# Mutating an antibody Fv against bleomycin resistance protein

The starting design is an antibody Fv whose heavy chain (HC) and light chain (LC) both contact the target, a bacterial bleomycin resistance protein. All structures and outcomes here are model predictions, untested by experiment.

Target: MTKITFNHVIPQFRIFDVDKAKEFYLKFLGFELKWEYRSDEAGPVYMEVSKADFSIHLTENHGDCCPGSSVFIWMNGIDNYYQEISCRDYPFMNPQIEDASWGARLMIVIDPFGNKIMFNESTDK

Starting design: VH: QVQLQQSGPELVRPGVSVKISCKGSGYNIKYSPMHWVKQSHAESLEWIGVINSFNDKTNYNQKFKDKATMTVDISSSTAYLELARLTSEDSAIYYCARGSVWTNVLAYWGQGTLVTVSS VL: DIVMTQTPKFLLVSAGDKVTITCKASQSVYLVLTWYQQKPGQSPKLLIYYVFNRYAGVPDRFTGSGYGTDFTFTISTVQAEDLAVYFCQQGFYRPLTFGGGTKVEIK

Here is the predicted structure of the unmutated complex.
Amino acid sequence: MTKITFNHVIPQFRIFDVDKAKEFYLKFLGFELKWEYRSDEAGPVYMEVSKADFSIHLTENHGDCCPGSSVFIWMNGIDNYYQEISCRDYPFMNPQIEDASWGARLMIVIDPFGNKIMFNESTDK
Amino acid sequence: QVQLQQSGPELVRPGVSVKISCKGSGYNIKYSPMHWVKQSHAESLEWIGVINSFNDKTNYNQKFKDKATMTVDISSSTAYLELARLTSEDSAIYYCARGSVWTNVLAYWGQGTLVTVSS
Amino acid sequence: DIVMTQTPKFLLVSAGDKVTITCKASQSVYLVLTWYQQKPGQSPKLLIYYVFNRYAGVPDRFTGSGYGTDFTFTISTVQAEDLAVYFCQQGFYRPLTFGGGTKVEIK
Repeated sequence: MTKITFNHVIPQFRIFDVDKAKEFYLKFLGFELKWEYRSDEAGPVYMEVSKADFSIHLTENHGDCCPGSSVFIWMNGIDNYYQEISCRDYPFMNPQIEDASWGARLMIVIDPFGNKIMFNESTDK
Repeated sequence: QVQLQQSGPELVRPGVSVKISCKGSGYNIKYSPMHWVKQSHAESLEWIGVINSFNDKTNYNQKFKDKATMTVDISSSTAYLELARLTSEDSAIYYCARGSVWTNVLAYWGQGTLVTVSS
Repeated sequence: DIVMTQTPKFLLVSAGDKVTITCKASQSVYLVLTWYQQKPGQSPKLLIYYVFNRYAGVPDRFTGSGYGTDFTFTISTVQAEDLAVYFCQQGFYRPLTFGGGTKVEIK
């Protein structure tokens, strides 16, 4: 009898401009483009970007998801990541870390389309 | 609670420099970039720039690149704006402002520092 | 630089009137559009961020809408305490830029 396992979760974010998405996720956040797919020449793009163990699918398909989605992620090394992205010459954001009431240090990034990533590092020992 | 307390009014002659202070309390200045904004008239707000306290990285509005110098002293939780070679066009109220975790939103403002350049 | 064109420049209204202020960006700033209120003798105060999100303590009569280049700020039922200059601000491109302001007076 095979035990049920759920191995990996990949959020899908709605995008409206591939070049602006690449500036944000690749140049600013430092994600890698893993693959890019277009079903026909004029069709919408679907792509995977990732950093470490965190992957995101970015989609121009109107039926895949709604714009303005949000992801809450637990992470380690938030100070190092803050330093990494704060050193980039990106005109769209100046990131900030704040203490959150749920026992985390919080950094929020928001892409051009309103999608959010809430990076949380637990303050628990 | 977050508070930004600025230094008092300055009355100066043309050609001199002035240094405005902005002391932050109720938060960790190290991880919160500080913005500066100029208000020349009731309807005129201009962004001067932002300084990242973590690494002293600055981003200036090109208009102010040769006029303004932003610095921060983490140990005193104080940000500074120095304005050089003042002219009458520099007479204005200068604000410090702290962002929020939400995109370039200036959630907290100092009370403003009036700079008057008299001929 | 992104030019934020704010209209009208001046409104004289009666208490209870609806106030509508428009802000147009010279190119898309997506959702990164903020509204501030500046009462006489005071610093600007954050009202609305991200187009339509009211900051803590901001009354329901203040609303915002829009996306991209065209943004609208509304006071549904203006009150005497709403006498102020209102500014839009885009935060997507460097440098950050403000609209020219709308002075709202109550007769």

Numbering is sequential along each chain, and residues without an HC or LC label belong to the target. CDR-H1 and CDR-H2 sit against the target's D79–C87 helix and the following loop. CDR-H3 reaches the strands carrying E98 and I108, while the LC covers P91, F92, I110 and P112. Each variant is built on the baseline, the best design so far.

## 1. HC N52Q, HC K57Y, LC Y30K

HC N52 hydrogen-bonds to Y82, HC K57 bonds to the backbone of C87 and R88, and LC Y30 packs on P112. After these mutations, the binder is predicted to lose affinity. No reliable pose emerges, and any of the three could be responsible.

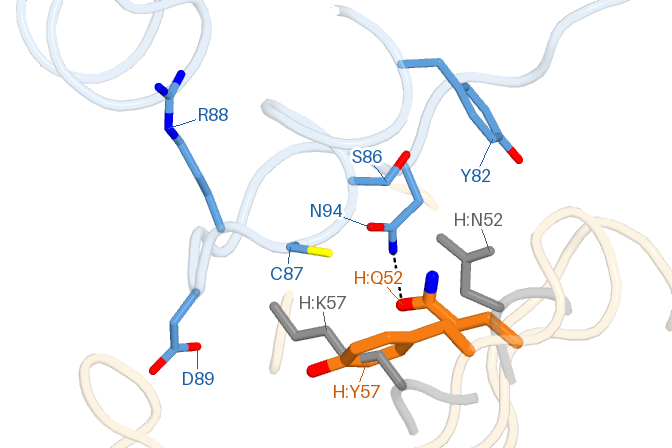
HC K57Y and N52Q near target Y82, C87 and R88, with old side chains gray, new ones orange and target residues blue. Here and below, any dashes link polar atoms that lie close in one sampled model; the text counts only contacts that most of the models share.

## 2. HC Y31R, HC N52T

HC Y31 hydrogen-bonds to D79 and rests against Y82 and I97, while HC N52 bonds to Y82. This variant is the weaker predicted binder. Its placement is uncertain, but disturbing two partners of Y82 together may be costly.

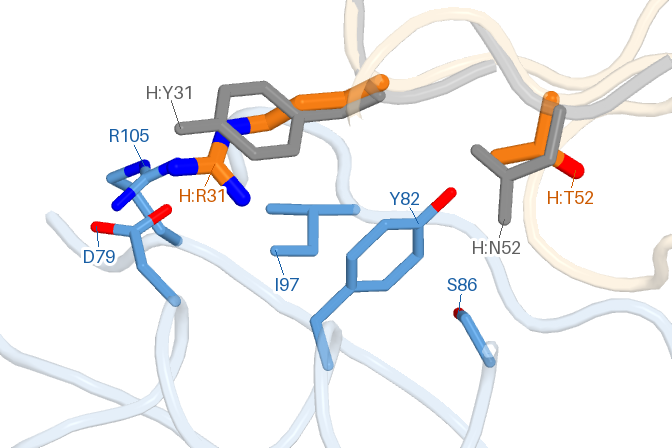
HC Y31R and N52T, overlaid on the earlier pose, near target D79, Y82 and I97.

## 3. HC P33K

HC P33 lies against N94 and Q96. Lysine here is expected to leave the binder less able to bind. The model settles on no pose; plausibly, a long, charged side chain fits poorly where a compact ring sat.

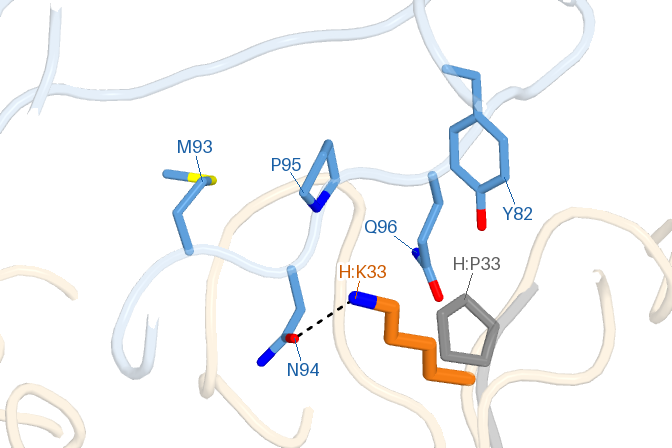
HC P33K near target N94, P95 and Q96.

## 4. LC Y93F

LC Y93 packs against target F92. With phenylalanine, predicted binding stays about the same, so the baseline is kept. The hydroxyl seems dispensable, though there is no dependable pose to check.

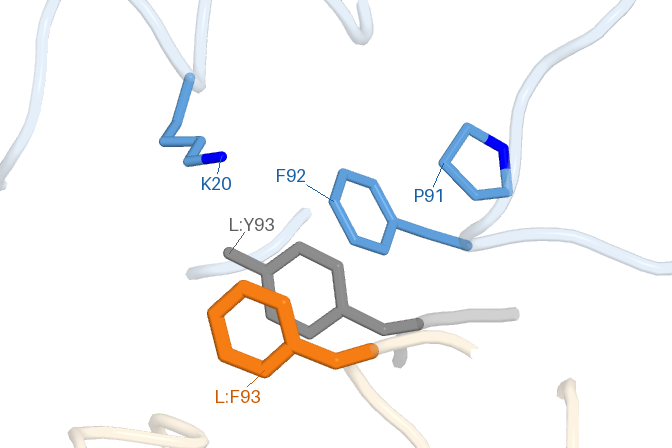
LC Y93F near target P91 and F92.

## 5. HC V101A, LC Y30V

HC V101 touches E98 and I108, and LC Y30 touches P112. The mutations leave the modelled hold on the target looser. The pose is unresolved, but both side chains shrink, so lost packing is a reasonable guess.

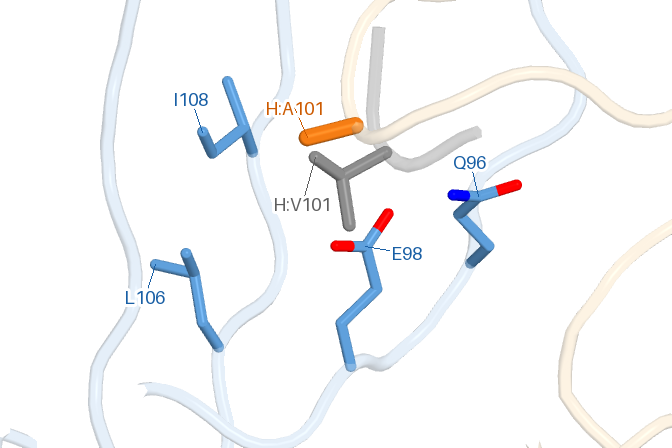
HC V101A near target E98, L106 and I108.

## 6. HC K57P

HC K57 donates hydrogen bonds to the backbone of C87 and R88. The proline form is predicted to perform worse than the baseline. No trustworthy pose is available, but proline cannot make those bonds and may also distort CDR-H2.

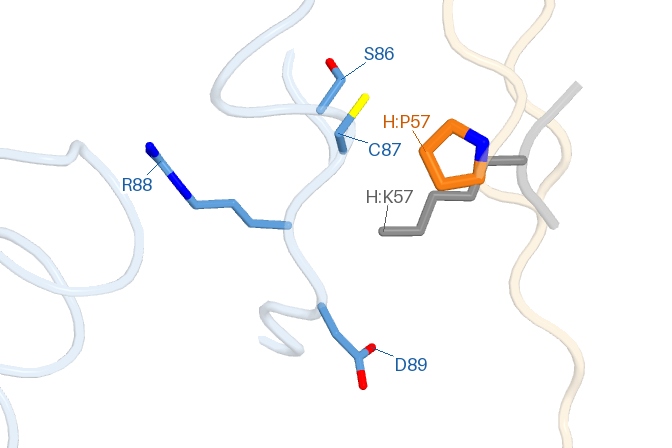
HC K57P, overlaid on the earlier pose, near target C87, R88 and D89.

## 7. HC Y31T, HC K57F

HC Y31 sits against D79, Y82 and I97, and HC K57 reaches the backbone of C87 and R88. After this pair, computed affinity falls, so the starting design remains the baseline. The geometry is uncertain, though threonine offers less packing surface and phenylalanine lacks lysine's donor group.

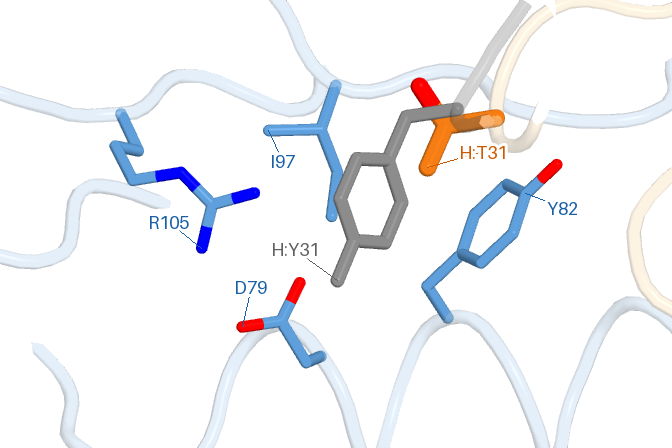
HC Y31T near target D79, Y82 and I97.

## 8. HC G99I, LC Y50H, LC Y93D

HC G99 only grazes Q96, LC Y50 packs on I110, and LC Y93 on F92. This variant is by far the stronger predicted binder and becomes the baseline.

HC I99 now covers M93, P95 and Q96, with a backbone hydrogen bond to Q96. LC H50 stays on I110, and LC D93 just brushes P91. Elsewhere, HC R98 gains a bond to Q96, while HC P33 and V50 lose their packing. Filling the space beside glycine with a hydrophobic side chain is an attractive explanation, but no mutation is isolated.

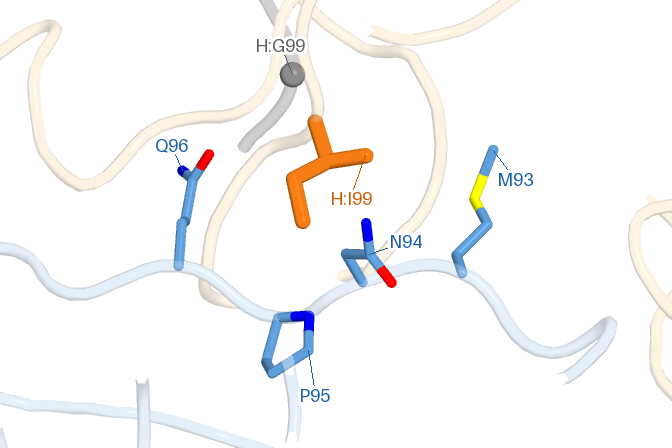
HC G99I near target M93, P95 and Q96.

## 9. HC Y31M, HC T103A

HC Y31 contacts D79, Y82 and I97, while HC T103 skims I110. The variant is expected to bind about as well, and is not carried forward. HC M31 keeps the packing and backbone bonds but loses the hydrogen bond to D79, and HC A103 remains peripheral. Packing may matter more than the hydroxyl at HC 31.

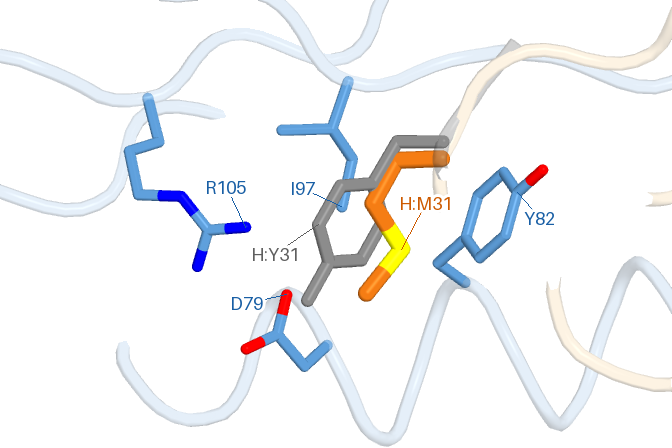
HC Y31M near target D79, Y82 and I97.

## 10. HC N55D, HC V101I

HC N55 lightly touches S86 and C87, and HC V101 nestles among Q96, E98, L106 and I108. With these mutations, predicted binding goes down.

HC I101 trades Q96 for M107, HC D55 only brushes C87, and HC Y31 and N52 lose contacts along the helix. The larger side chain may shift the fit, or aspartate may be unwelcome near acidic D89.

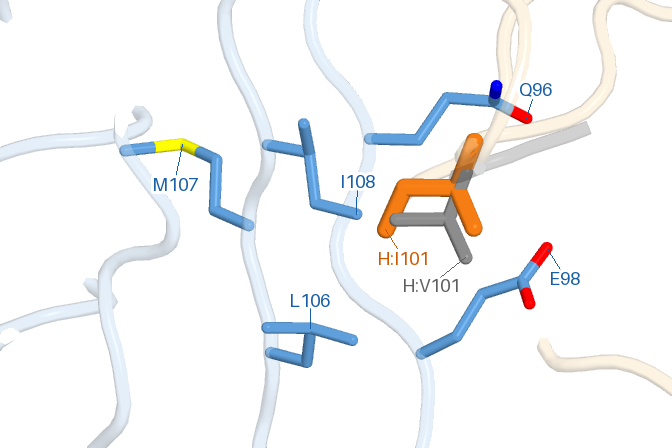
HC V101I near target Q96, E98, L106, M107 and I108.

## 11. HC K30W, HC S32N, HC N104M

HC K30 is barely in reach of Y82, HC S32 hydrogen-bonds to Q96, and HC N104 rests on I110. The changes leave the predicted hold much looser.

HC W30 stays marginal, HC N32 keeps its bond, and HC M104 spreads over M93, P95, I108 and I110. However, HC R98 and V101 lose Q96, and HC N52 loses S86. Added bulk may displace neighbors, so extra packing at one position is no guarantee.

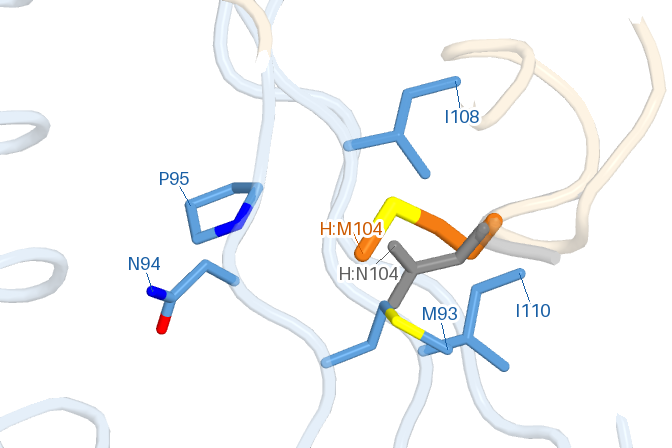
HC N104M near target M93, P95, I108 and I110.

## 12. HC K30W, HC K57Y, LC L31W

HC K30 grazes Y82 and HC K57 lies against D89. LC L31 packs on F113 and shares a backbone hydrogen bond with P112. This form is predicted to perform worse than the baseline.

HC W30 adds little, HC Y57 bonds to D89, and LC W31 reaches F16. But the backbone bond to P112 disappears, as does LC Y30's packing there, suggesting that tryptophan may push CDR-L1 out of position.

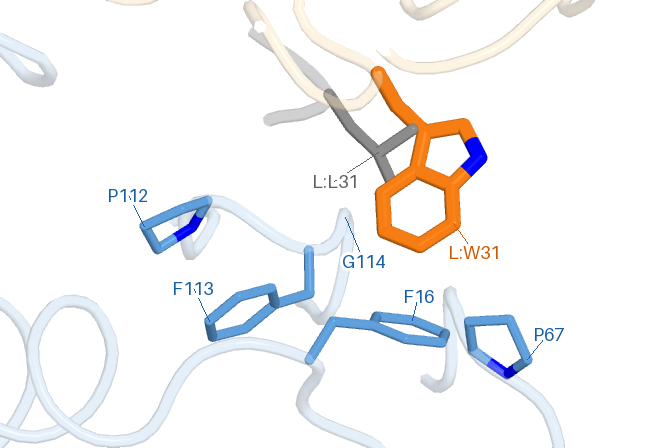
LC L31W near target F16, P112 and F113.

## 13. LC F92I

LC F92 touches target K20, F92 and P112. After this mutation, the binder shows a predicted gain in affinity and becomes the baseline. LC I92 keeps target F92 and P112 but leaves K20. A smaller, branched hydrophobe may fit this nonpolar patch better, though the contacts alone do not explain the gain.

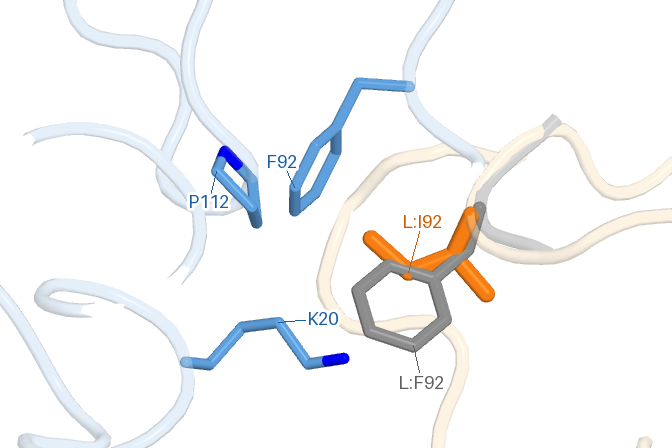
LC F92I near target K20, F92 and P112.

## 14. HC R98I, LC L31F, LC V32T

HC R98 bonds to Q96 and forms a salt bridge with E98. LC L31 contacts P112 and F113, and LC V32 packs on P112. The variant is predicted to be neither stronger nor weaker, and the baseline stands.

HC I98 gives up both polar interactions, and HC I99 loses its backbone bond. LC F31 adds F16 while retaining the P112 bond, and LC T32 still packs on P112. Gains and losses may cancel.

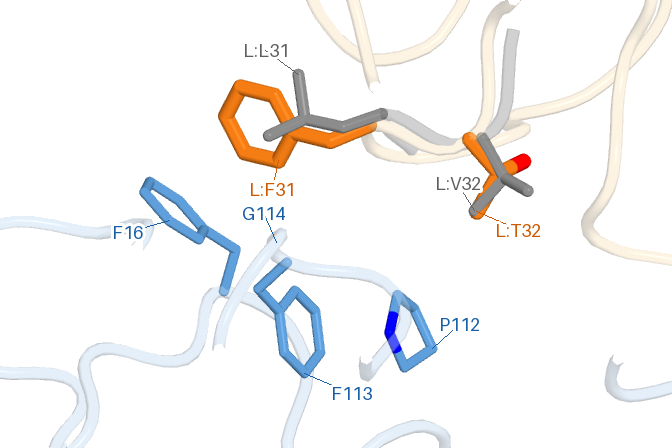
LC L31F and V32T near target F16, P112 and F113.

## 15. LC V32I

LC V32 rests on P112. Isoleucine is expected to leave the binder about as able to bind, so it is not kept. It touches the same proline, while contacts with M93 shift from LC L96 to HC I99 and N104. The extra carbon apparently adds little.

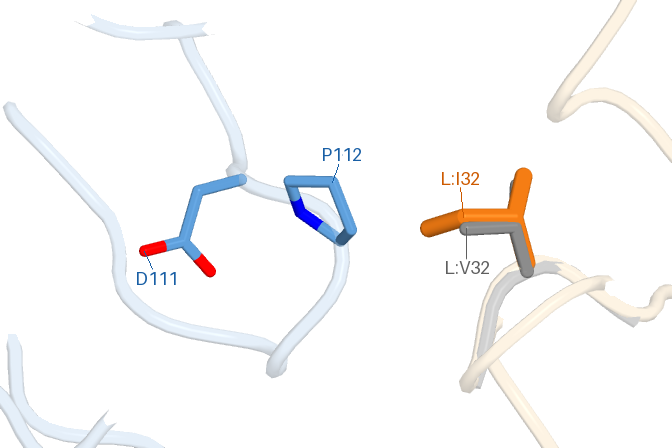
LC V32I near target D111 and P112.

## 16. LC H50Y, LC L96Y

LC H50 packs on I110, and LC L96 on M93. With both tyrosines, predicted binding goes up, giving a new baseline.

Each keeps its packing and adds a hydrogen bond to the target backbone: LC Y50, the restored starting residue, to I110, and LC Y96 to P91. HC I99 also regains M93. Tyrosine probably suits these sites because each offers a nonpolar surface beside an accessible backbone group, though the individual contributions are unknown.

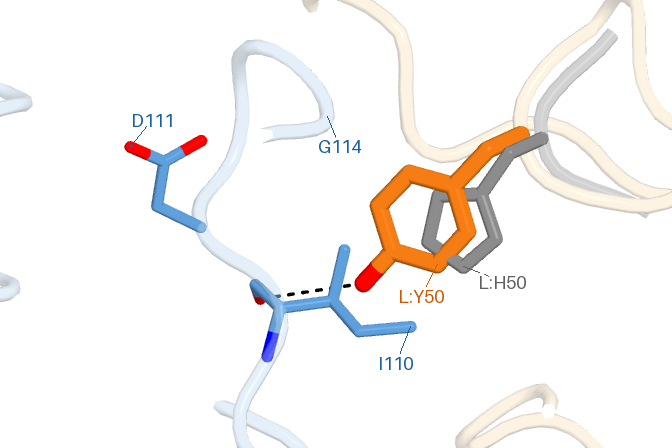
LC H50Y near target I110, D111 and G114.

## 17. LC Y49V, LC Y96E

Framework residue LC Y49 just reaches K116, while LC Y96 bonds to P91 and packs on M93. These mutations leave the computed hold looser, and the baseline is unchanged.

Neither new residue keeps a steady contact. HC H35 and I99 also lose M93, and LC R94 loses its salt bridge with D89. A charged glutamate beside hydrophobic M93 is the likelier culprit.

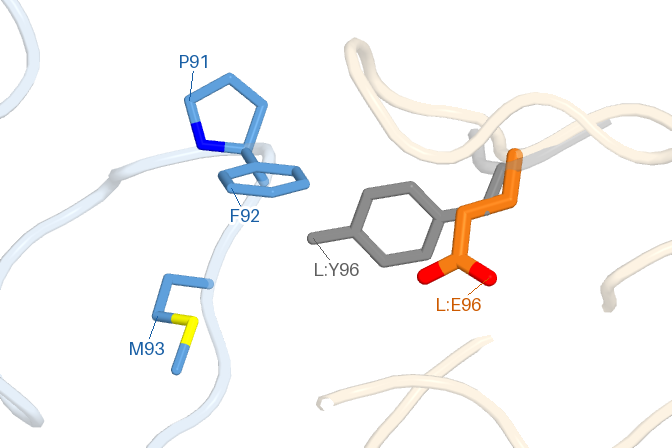
LC Y96E near target P91, F92 and M93.

## The best design and what the target wants

Variant 16 is the best overall, with a confidently modelled interface and far stronger predicted binding than the start. It carries HC G99I and LC F92I, Y93D and L96Y.

Final design: VH: QVQLQQSGPELVRPGVSVKISCKGSGYNIKYSPMHWVKQSHAESLEWIGVINSFNDKTNYNQKFKDKATMTVDISSSTAYLELARLTSEDSAIYYCARISVWTNVLAYWGQGTLVTVSS VL: DIVMTQTPKFLLVSAGDKVTITCKASQSVYLVLTWYQQKPGQSPKLLIYYVFNRYAGVPDRFTGSGYGTDFTFTISTVQAEDLAVYFCQQGIDRPYTFGGGTKVEIK

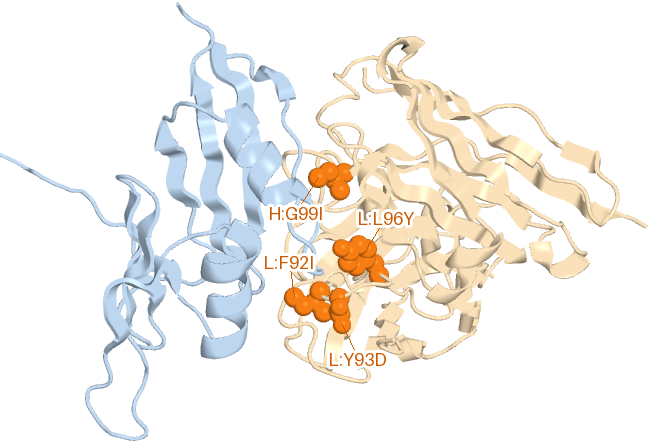
The final complex, with the target pale blue, the binder pale orange and side chains changed from the start shown as orange spheres.

The predictions favor hydrophobic cover of the target's P91–Q96 loop and I108–P112 stretch. That means isoleucine at HC 99 and LC 92, valine at HC 101, tryptophan at HC 102, and tyrosines at LC 50 and 96 that both pack and bond to backbone.

Around this core, they favor a large uncharged side chain at HC 31, asparagine at HC 52 for Y82 and S86, and positive HC K57 and LC R94 facing D89. LC 31 should preserve its backbone bond to P112. Conservative changes at LC 32 appear neutral.

They disfavor lysine at HC 33 and proline at HC 57. With less certainty, because these came in combinations, they also argue against charge at LC 96, tryptophan at HC 30 or LC 31, and extra bulk at HC 101 or 104.